Shaping a minibinder against CsgC

The binder covers neighbouring strands of the curli assembly protein CsgC from Labilibaculum, along with a little of the adjoining loops. This surface is largely polar, rich in serine and asparagine, with backbone available for pairing.

Target sequence: MYTKIIFFVAICFIFNAERVMGQLPVKAWVEVGDKMHCQSLKANIENQGEETFSLRYVFELSKKGASGNSNSIQKGSFILLGGTITTLSESGMNLMKSDRLTAKLFIYHDKVIVAQDSVVLHGDNY

Starting minibinder, 93 residues: EEEEEEEELNELLDEIAEKAVKGEEPTEEQLERLKSYKNVEKFTMRFKVGDQEIEVSKVGPLFEEYEFTHYVPGKGFYVLIFDPDGLFYAYKQ

Predicted structure:
Amino acid sequence: MYTKIIFFVAICFIFNAERVMGQLPVKAWVEVGDKMHCQSLKANIENQGEETFSLRYVFELSKKGASGNSNSIQKGSFILLGGTITTLSESGMNLMKSDRLTAKLFIYHDKVIVAQDSVVLHGDNY
Amino acid sequence: EEEEEEEELNELLDEIAEKAVKGEEPTEEQLERLKSYKNVEKFTMRFKVGDQEIEVSKVGPLFEEYEFTHYVPGKGFYVLIFDPDGLFYAYKQ
């Protein structure tokens, strides 16, 4: 009786684990700068633990505006030493009154997302 | 010295962008000149599309994997691709 229930529950956890973000002591965030000519967006990461990790990042910018749509994708591999904070990338696009800019940062260990962040900026506030 | 190389790169990228908005590819000379800046860690590039100017900036190695696209409905795309192997493409579709 309990043996069948335990086996079924274990199978469910295994399937669900494929969709769970990895648990590493890393934190990622998008930092917004105050530049007049071009919005500066920094992709930052911190290793809060002592282990060194080999990671990959994807930093996407998507701007929708009256003059059209702009997209950029930047990718890379990096080594993150324990107890460090580093800037992976800094990118920017000019932001006009009607523009909407979305920035997304994804951090991977192998093929599993272990950290992420996103921000949305509007040109209407200028 | 580094600031001078950055200015030279930005001027070259603006030349390439000017051709890209006309639907023209960079010349072989422009692509060869671009390779001399592979250690420059910062650029700005400007596209004049109609009455608008699209400005893109990046800090980091020029030849990291980087793709920029711009789409205008009814007119098409402008695409820039940087490649870790030093390949560089700019074109209009």
């Amino acid at each position: 009786m309990y043996t069948k229930i335990i086996f079924f529950v274990a199978i469910c956890f295994i399937f669900n684990a494929e969709r769970v973000m990895g648990q590493l002591p890393v934190k990622a965030w998008v930092e917004v700068g105050d530049k007049m000519h071009c919005q500066s967006l920094k992709a930052n990461i911190e290793n809060q633990g002592e282990e060194t990790f080999s990671l990959r990042y994807v930093f996407e910018l998507s701007k929708k505006g009256a003059s059209g749509n702009s997209n950029s994708i930047q990718k890379g591999s990096f080594i993150l030493l324990g107890g460090t904070i580093t800037t992976l990338s800094e990118s920017g696009m000019n932001l006009m009154k009607s523009d909407r800019l979305t920035a997304k940062l994804f951090i991977y260990h192998d093929k599993v997302i272990v950290a992420q962040d996103s921000v949305v900026l509007h040109g209407d506030n200028y | 010295e580094e600031e001078e190389e950055e200015e030279e790169l930005n001027e070259l990228l603006d030349e390439i962008a000017e051709k890209a908005v006309k639907g023209e590819e960079p010349t072989e000379e422009q692509l060869e000149r671009l390779k001399s800046y592979k250690n420059v860690e910062k650029f700005t590039m400007r596209f004049k599309v109609g009455d608008q100017e699209i400005e893109v900036s990046k800090v980091g190695p020029l030849f990291e994997e980087y793709e920029f696209t711009h789409y205008v409905p009814g007119k098409g795309f402008y695409v820039l691709i940087f490649d870790p192997d030093g390949l560089f493409y700019a074109y209009k579709q």

The binder's second strand runs along target Glu90 to Asn94, and its third along target Asn69 to Lys75. All complexes here are modelled, and the outcomes drawn from them are predicted, not measured. Each round edits the parent, meaning the best binder so far, and edits carry forward only when they improve on it.

Round 1. Do Ile54→His, Glu65→Gln and Tyr66→Ala make the binder less sticky?

Prediction: Yes, far less sticky. The variant cannot be placed reliably on the target. The edits remove the charge that pairs with target Lys75 and the ring that covers target Ser72 and Gln74, and either loss may matter.

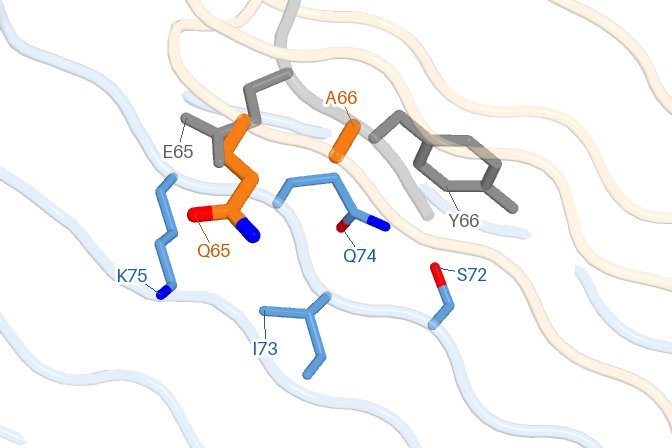
Glu65→Gln and Tyr66→Ala beside target Ser72 to Lys75, with old side chains gray, new ones orange and target residues blue. Here and below, any dashes link polar atoms that lie close in one sampled model; the text goes by what most predictions agree on, which may be fewer bonds.

Round 2. Is binding worse or better with Glu64→Lys, Glu67→Pro and Phe68→Leu?

Prediction: Worse. The binder sits differently, and the edited positions leave their target partners Gln74, Ile73, Ser70 and Met93. Proline lacks a backbone NH, so it plausibly disrupts pairing with target Ile73.

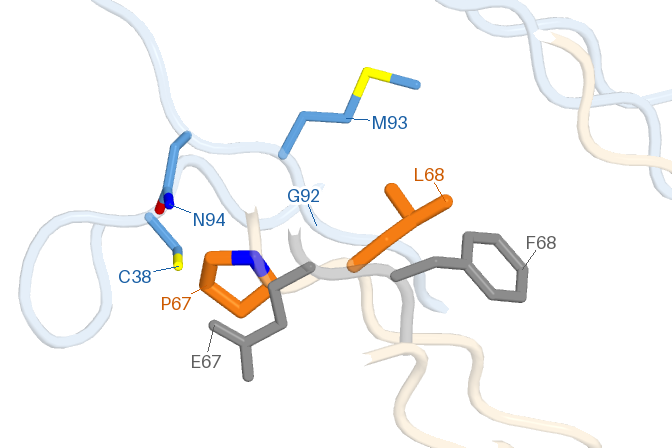
Phe68→Leu and Glu67→Pro near target Gly92 and Met93, with the parent overlaid on the new pose.

Round 3. Weaker or stronger: the binder with Lys58→Leu?

Prediction: Neither; about the same. Leucine still rests against target Gln74 and also reaches Ser91, but the added contact brings no clear gain, so the parent stays.

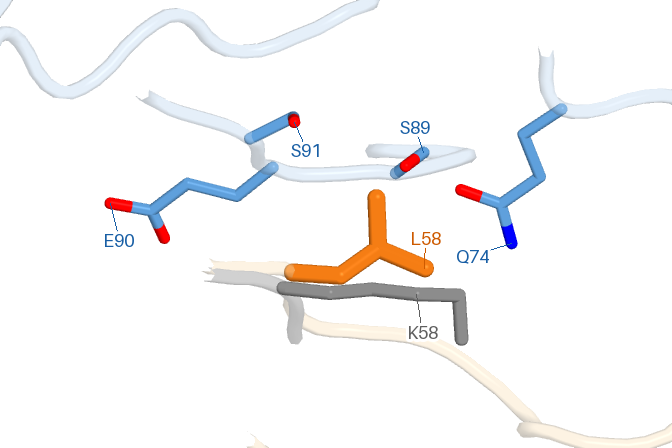
Lys58→Leu beside target Gln74 and Ser91.

Round 4. Verdict on Glu64→Val, Phe68→Gln and Tyr71→Gly?

Prediction: Strongly detrimental. No dependable complex emerges. In the parent these positions meet target Gln74, Ser70, Met93 and Asn69. Losing the ring against that methionine, or loosening the strand with glycine, could contribute.

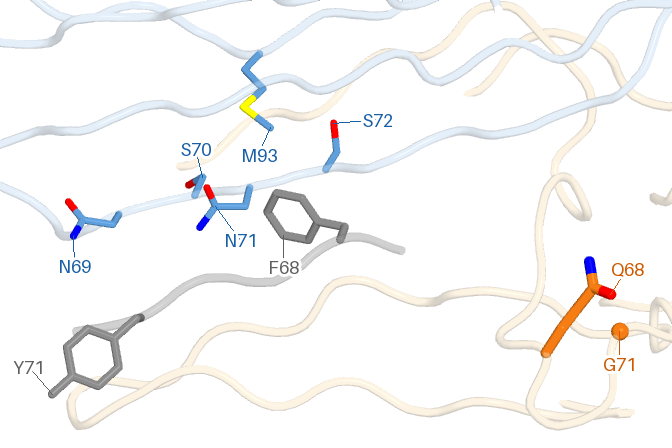
Phe68→Gln and Tyr71→Gly, overlaid on the parent's pose near target Asn69, Ser70 and Met93.

Round 5. Might Ser57→Tyr make this a weaker binder?

Prediction: Not weaker, just about equivalent. Tyrosine keeps the backbone pairing with target Gly92, spreads over target Lys35 and Cys38, and hydrogen-bonds to target Ser40 and Glu90. These gains may only offset the loss of serine's side-chain bond to that glycine.

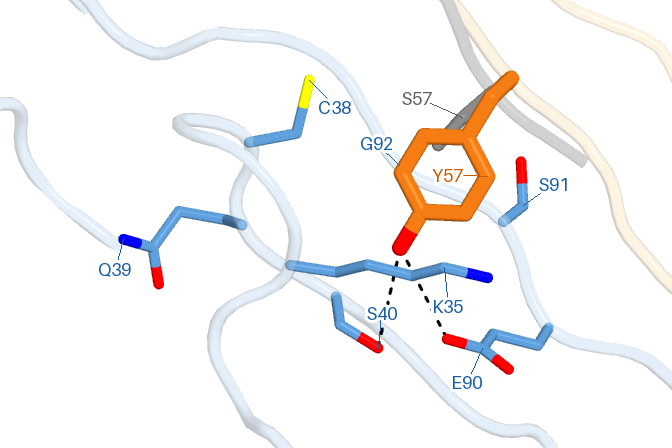
Ser57→Tyr among target Lys35, Cys38, Ser40 and Glu90.

Round 6. With Glu25→Gln, Leu62→Trp and Tyr71→Thr, does the binder become less sticky?

Prediction: No, it becomes stickier, and all three edits carry forward. Binder positions 25 and 62 make no lasting target contact before or after, while 71 keeps its backbone pairing with target Asn69. Threonine generally suits strands, but the contacts do not explain the gain.

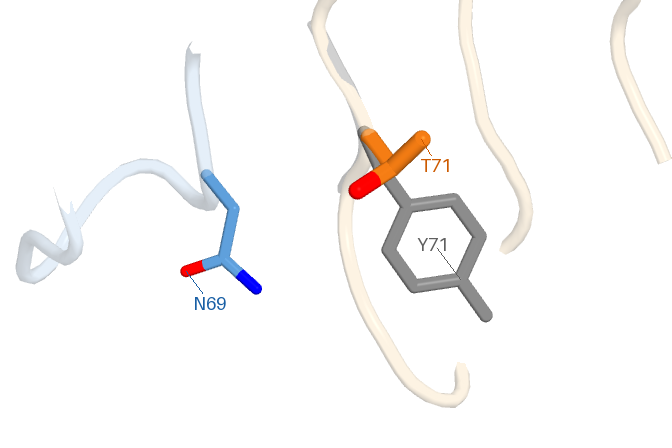
Tyr71→Thr opposite target Asn69.

Round 7. Is binding worse or better with Val59→Phe?

Prediction: Worse. The ring lies against target Ser89 and Glu90, but valine's backbone pairing with that glutamate is gone. A compact, branched side chain probably holds the strand in place better.

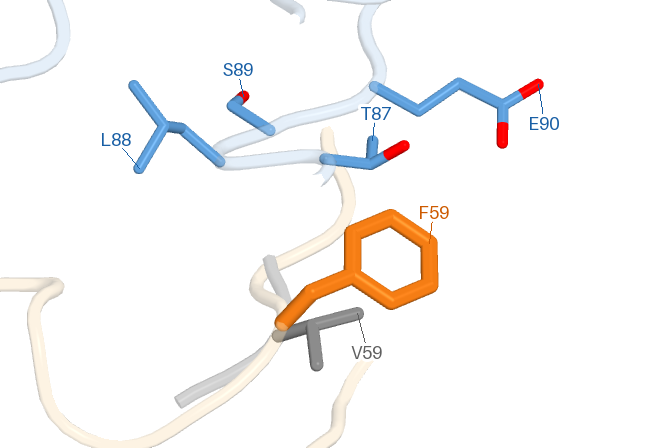
Val59→Phe near target Ser89 and Glu90, with the parent overlaid on the new pose.

Round 8. Weaker or stronger: the binder with Ile54→Val, Val56→Thr and Ser57→Phe?

Prediction: Weaker. Binder position 54 still only grazes the target, and Thr56 gains a hydrogen bond to target Gly92. Binder Phe57 covers target Lys35, Cys38 and Ser40 but lacks the hydroxyl of serine or tyrosine, a possible cost on this polar patch.

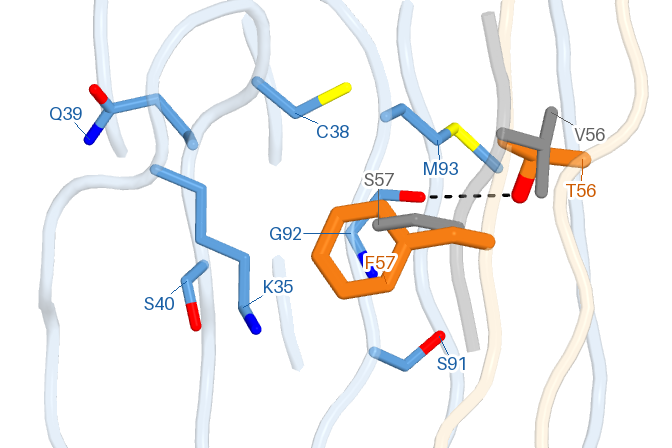
Ser57→Phe and Val56→Thr near target Cys38, Ser40 and Gly92.

Round 9. Verdict on Ser57→Gln?

Prediction: Detrimental. Glutamine merely brushes target Glu90 and Ser91, giving up the backbone and side-chain bonds to target Gly92. Tyrosine preserves the backbone pairing, which may be why it is tolerated in the earlier parent.

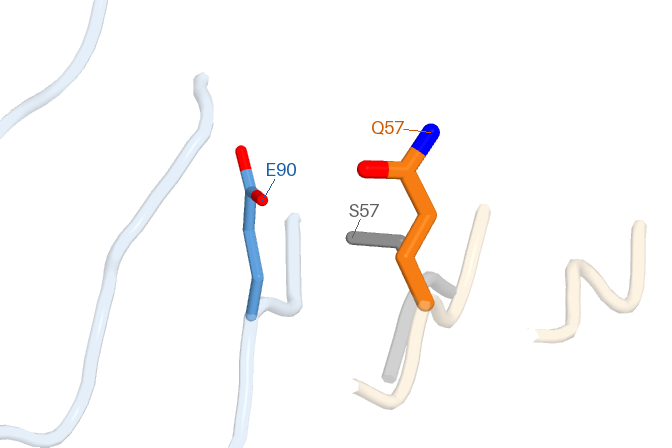
Ser57→Gln near target Glu90, with the parent overlaid on the new pose.

Round 10. Might Pro61→His, Glu65→Gln and Phe68→Gln make this a weaker binder?

Prediction: Yes, much weaker. Binder positions 61 and 65 lose their backbone bonds to target Gln74 and Lys75, and 68 leaves target Ser70 and Met93 for Ser72. New hydrogen bonds form, but apparently cannot replace the strand pairing and nonpolar contact.

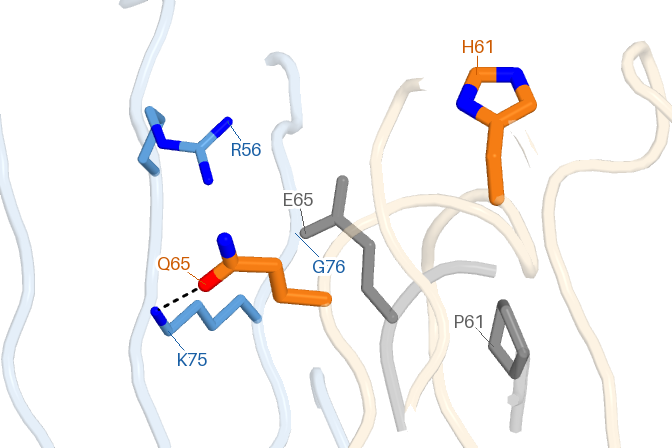
Glu65→Gln and Pro61→His near target Arg56, Lys75 and Gly76.

Round 11. Do Glu53→Asp, Glu55→Ile and Phe68→Trp make the binder less sticky?

Prediction: Yes, far less sticky. Binder positions 53 and 55 stop hydrogen-bonding to target Asn94, and 55 pairs with target Gly92 instead, suggesting a slipped strand. Tryptophan meets target Ser72 in place of Ser70 and Met93.

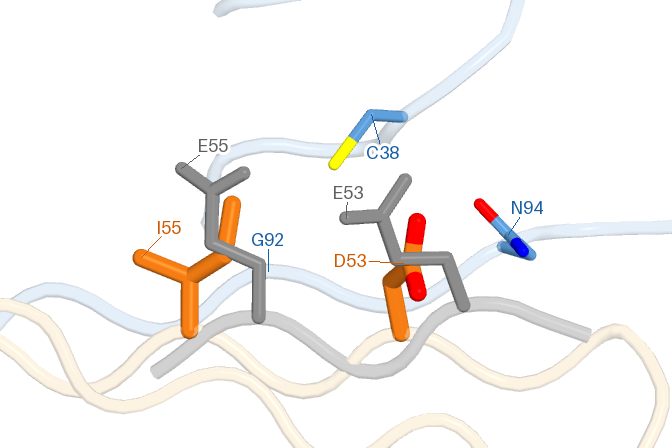
Glu55→Ile and Glu53→Asp near target Gly92 and Asn94, with the parent overlaid on the new pose.

Round 12. Is binding worse or better with Val59→Glu, Pro61→Tyr and Trp62→Glu?

Prediction: Much worse. The backbone bonds from binder positions 59 and 61 to target Glu90 and Gln74 disappear, and Glu62 of the binder only skims the surface. A negative charge at 59 may also repel target Glu90.

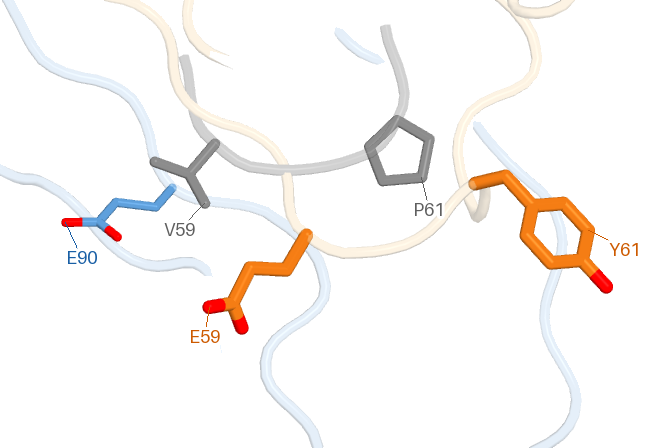
Pro61→Tyr and Val59→Glu near target Glu90.

Round 13. Weaker or stronger: the current parent with Lys58→Leu?

Prediction: Much stronger, and the edit carries forward. Here lysine hydrogen-bonds to target Gln74 and Ser89, whereas leucine nestles against target Gln74 and Ser91. Binder Val56 gains contact with target Met93, and binder Ser57 and Tyr66 gain hydrogen bonds to target Ser91 and Ser72, suggesting a closer fit. The same edit is neutral in round 3, so its value seems to depend on the edits adopted in round 6.

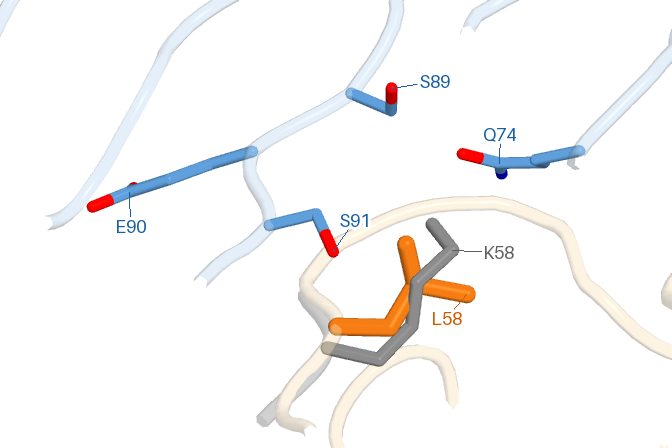
Lys58→Leu among target Gln74, Ser89 and Ser91.

Round 14. Verdict on Tyr66→Trp?

Prediction: Strongly detrimental. Tryptophan still hydrogen-bonds to target Ser72 and touches Gln74, but no longer lies along target Ser72 and Ile73. Binder Leu58 loses target Ser91, and binder Pro61 loses target Gln74. Despite new bonds from binder Glu64, the larger ring seems to unsettle its neighbours.

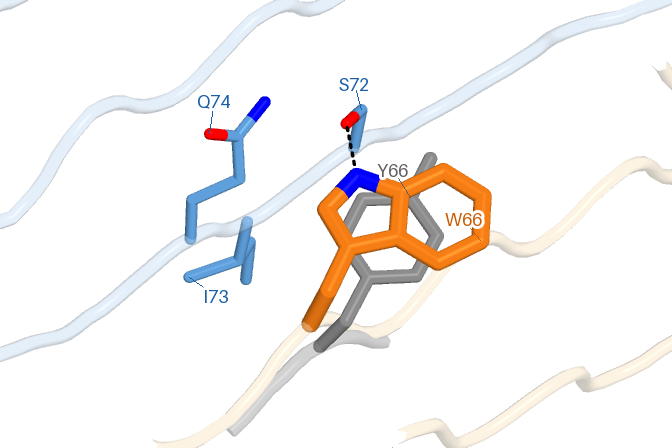
Tyr66→Trp beside target Ser72, Ile73 and Gln74.

Round 15. Might Leu58→His, Tyr66→Phe and Thr71→Tyr make this a weaker binder?

Prediction: Yes, much weaker. Histidine bonds to target Gln74 and Ser89, as lysine does, and leaves Ser91. Phenylalanine has no hydroxyl for target Ser72, while binder position 71 still pairs with target Asn69. The cost cannot be assigned to one edit.

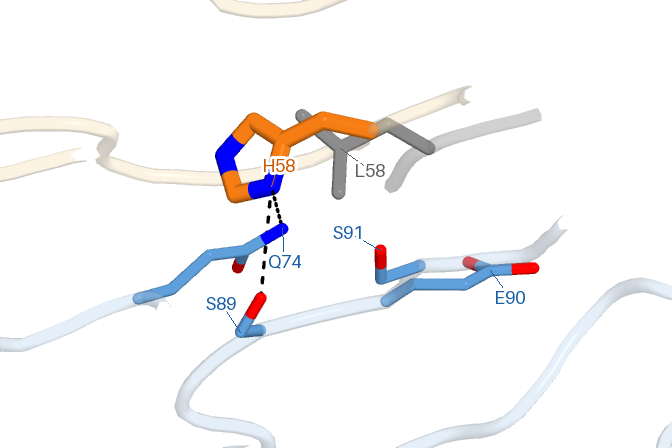
Leu58→His among target Gln74, Ser89 and Ser91.

Round 16. With His70→Phe, does the binder become less sticky?

Prediction: Yes, far less sticky. Histidine hydrogen-bonds to target Ser70 and the backbone of target Ser67 and Asn69. Phenylalanine simply leans on target Ser70, and the binder shifts, shedding contacts along its second strand. The ring nitrogens appear to anchor this end.

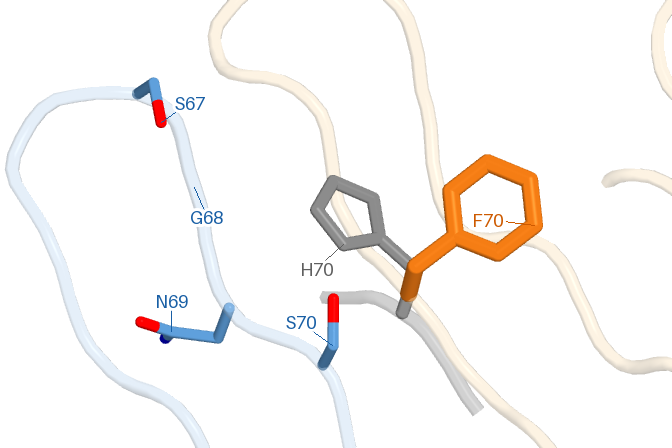
His70→Phe beside target Ser67 to Ser70.

Round 17. Is binding worse or better with Val59→Ser, Glu65→Asp and Tyr66→Phe?

Prediction: Much worse. The binder's placement is too uncertain to read new contacts. Serine offers target Glu90 less surface, aspartate may fall short of target Arg56 and Lys75, and phenylalanine's ring cannot hydrogen-bond to target Ser72.

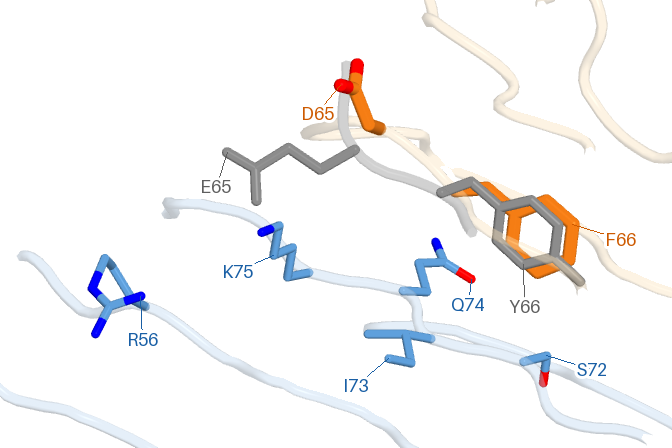
Tyr66→Phe and Glu65→Asp with target Arg56, Ser72 and Lys75.

Round 18. Weaker or stronger: the binder with Lys42→His, Glu65→Pro and Tyr66→Phe?

Prediction: Much weaker. Proline forfeits the salt bridge to target Arg56 and pairing with target Lys75, which may explain why the binder shifts. Its Phe66 ends up by target Lys63, Ser70 and Met93, while its position 42 has no lasting contact either way.

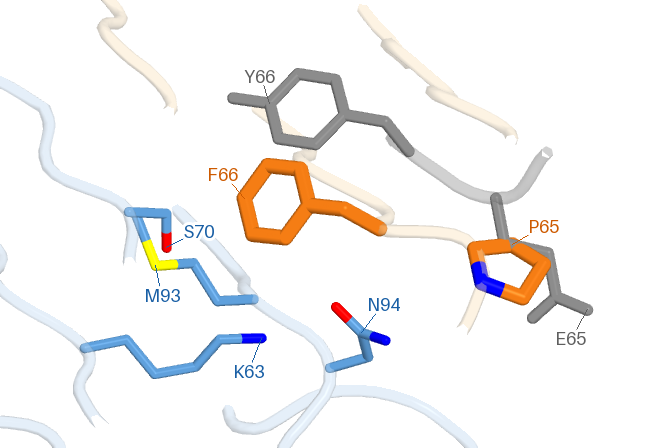
Tyr66→Phe and Glu65→Pro near target Lys63, Met93 and Asn94, with the parent overlaid on the new pose.

Round 19. Verdict on Val21→Glu?

Prediction: Detrimental. Neither residue, in the binder's first helix, holds a contact with the target, so the interface offers no explanation. An effect on the binder's own fold is possible.

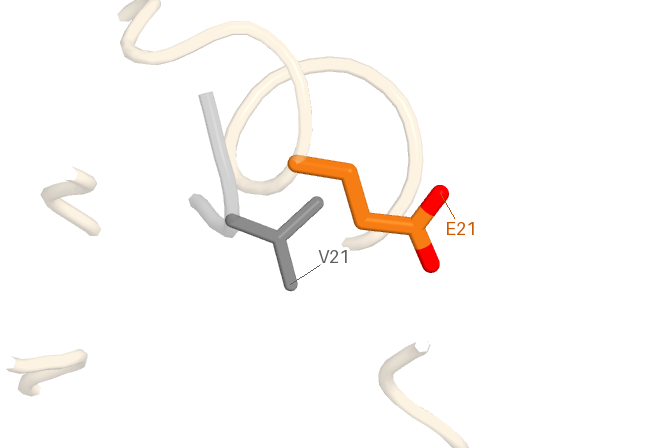
Val21→Glu with no target residue nearby and the parent overlaid on the new pose.

The best design comes from round 13 and carries Glu25→Gln, Lys58→Leu, Leu62→Trp and Tyr71→Thr. It is predicted to bind far better than the start, and its interface is modelled with confidence.

Final sequence: EEEEEEEELNELLDEIAEKAVKGEQPTEEQLERLKSYKNVEKFTMRFKVGDQEIEVSLVGPWFEEYEFTHTVPGKGFYVLIFDPDGLFYAYKQ

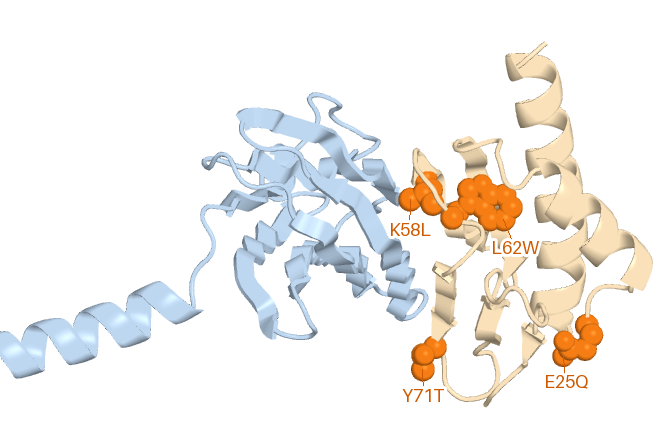
The final complex, with the target pale blue, the binder pale orange and side chains changed from the start as orange spheres.

The predictions favor a binder that keeps its backbone paired along both target strands. Binder positions 55, 57 and 59 pair with target Asn94, Gly92 and Glu90, and positions 65, 67, 69 and 71 with target Lys75, Ile73, Asn71 and Asn69.

Single edits give the clearest side-chain preferences. They favor compact valine at 59, tyrosine at 66 along target Ser72 to Gln74, and hydrogen-bonding histidine at 70. Serine suits 57, where tyrosine is tolerated in the starting design. Leucine is favored at 58 when binder Gln25, Trp62 and Thr71 are present. Combined edits suggest, less firmly, keeping glutamate at 65 near target Arg56 and Lys75, and phenylalanine at 68 against target Met93.

The predictions argue against prolines within the paired strands, larger rings at 59 or 66, and a nonpolar ring at 70. On this surface, they favor side chains that fit while leaving the backbone pairing intact.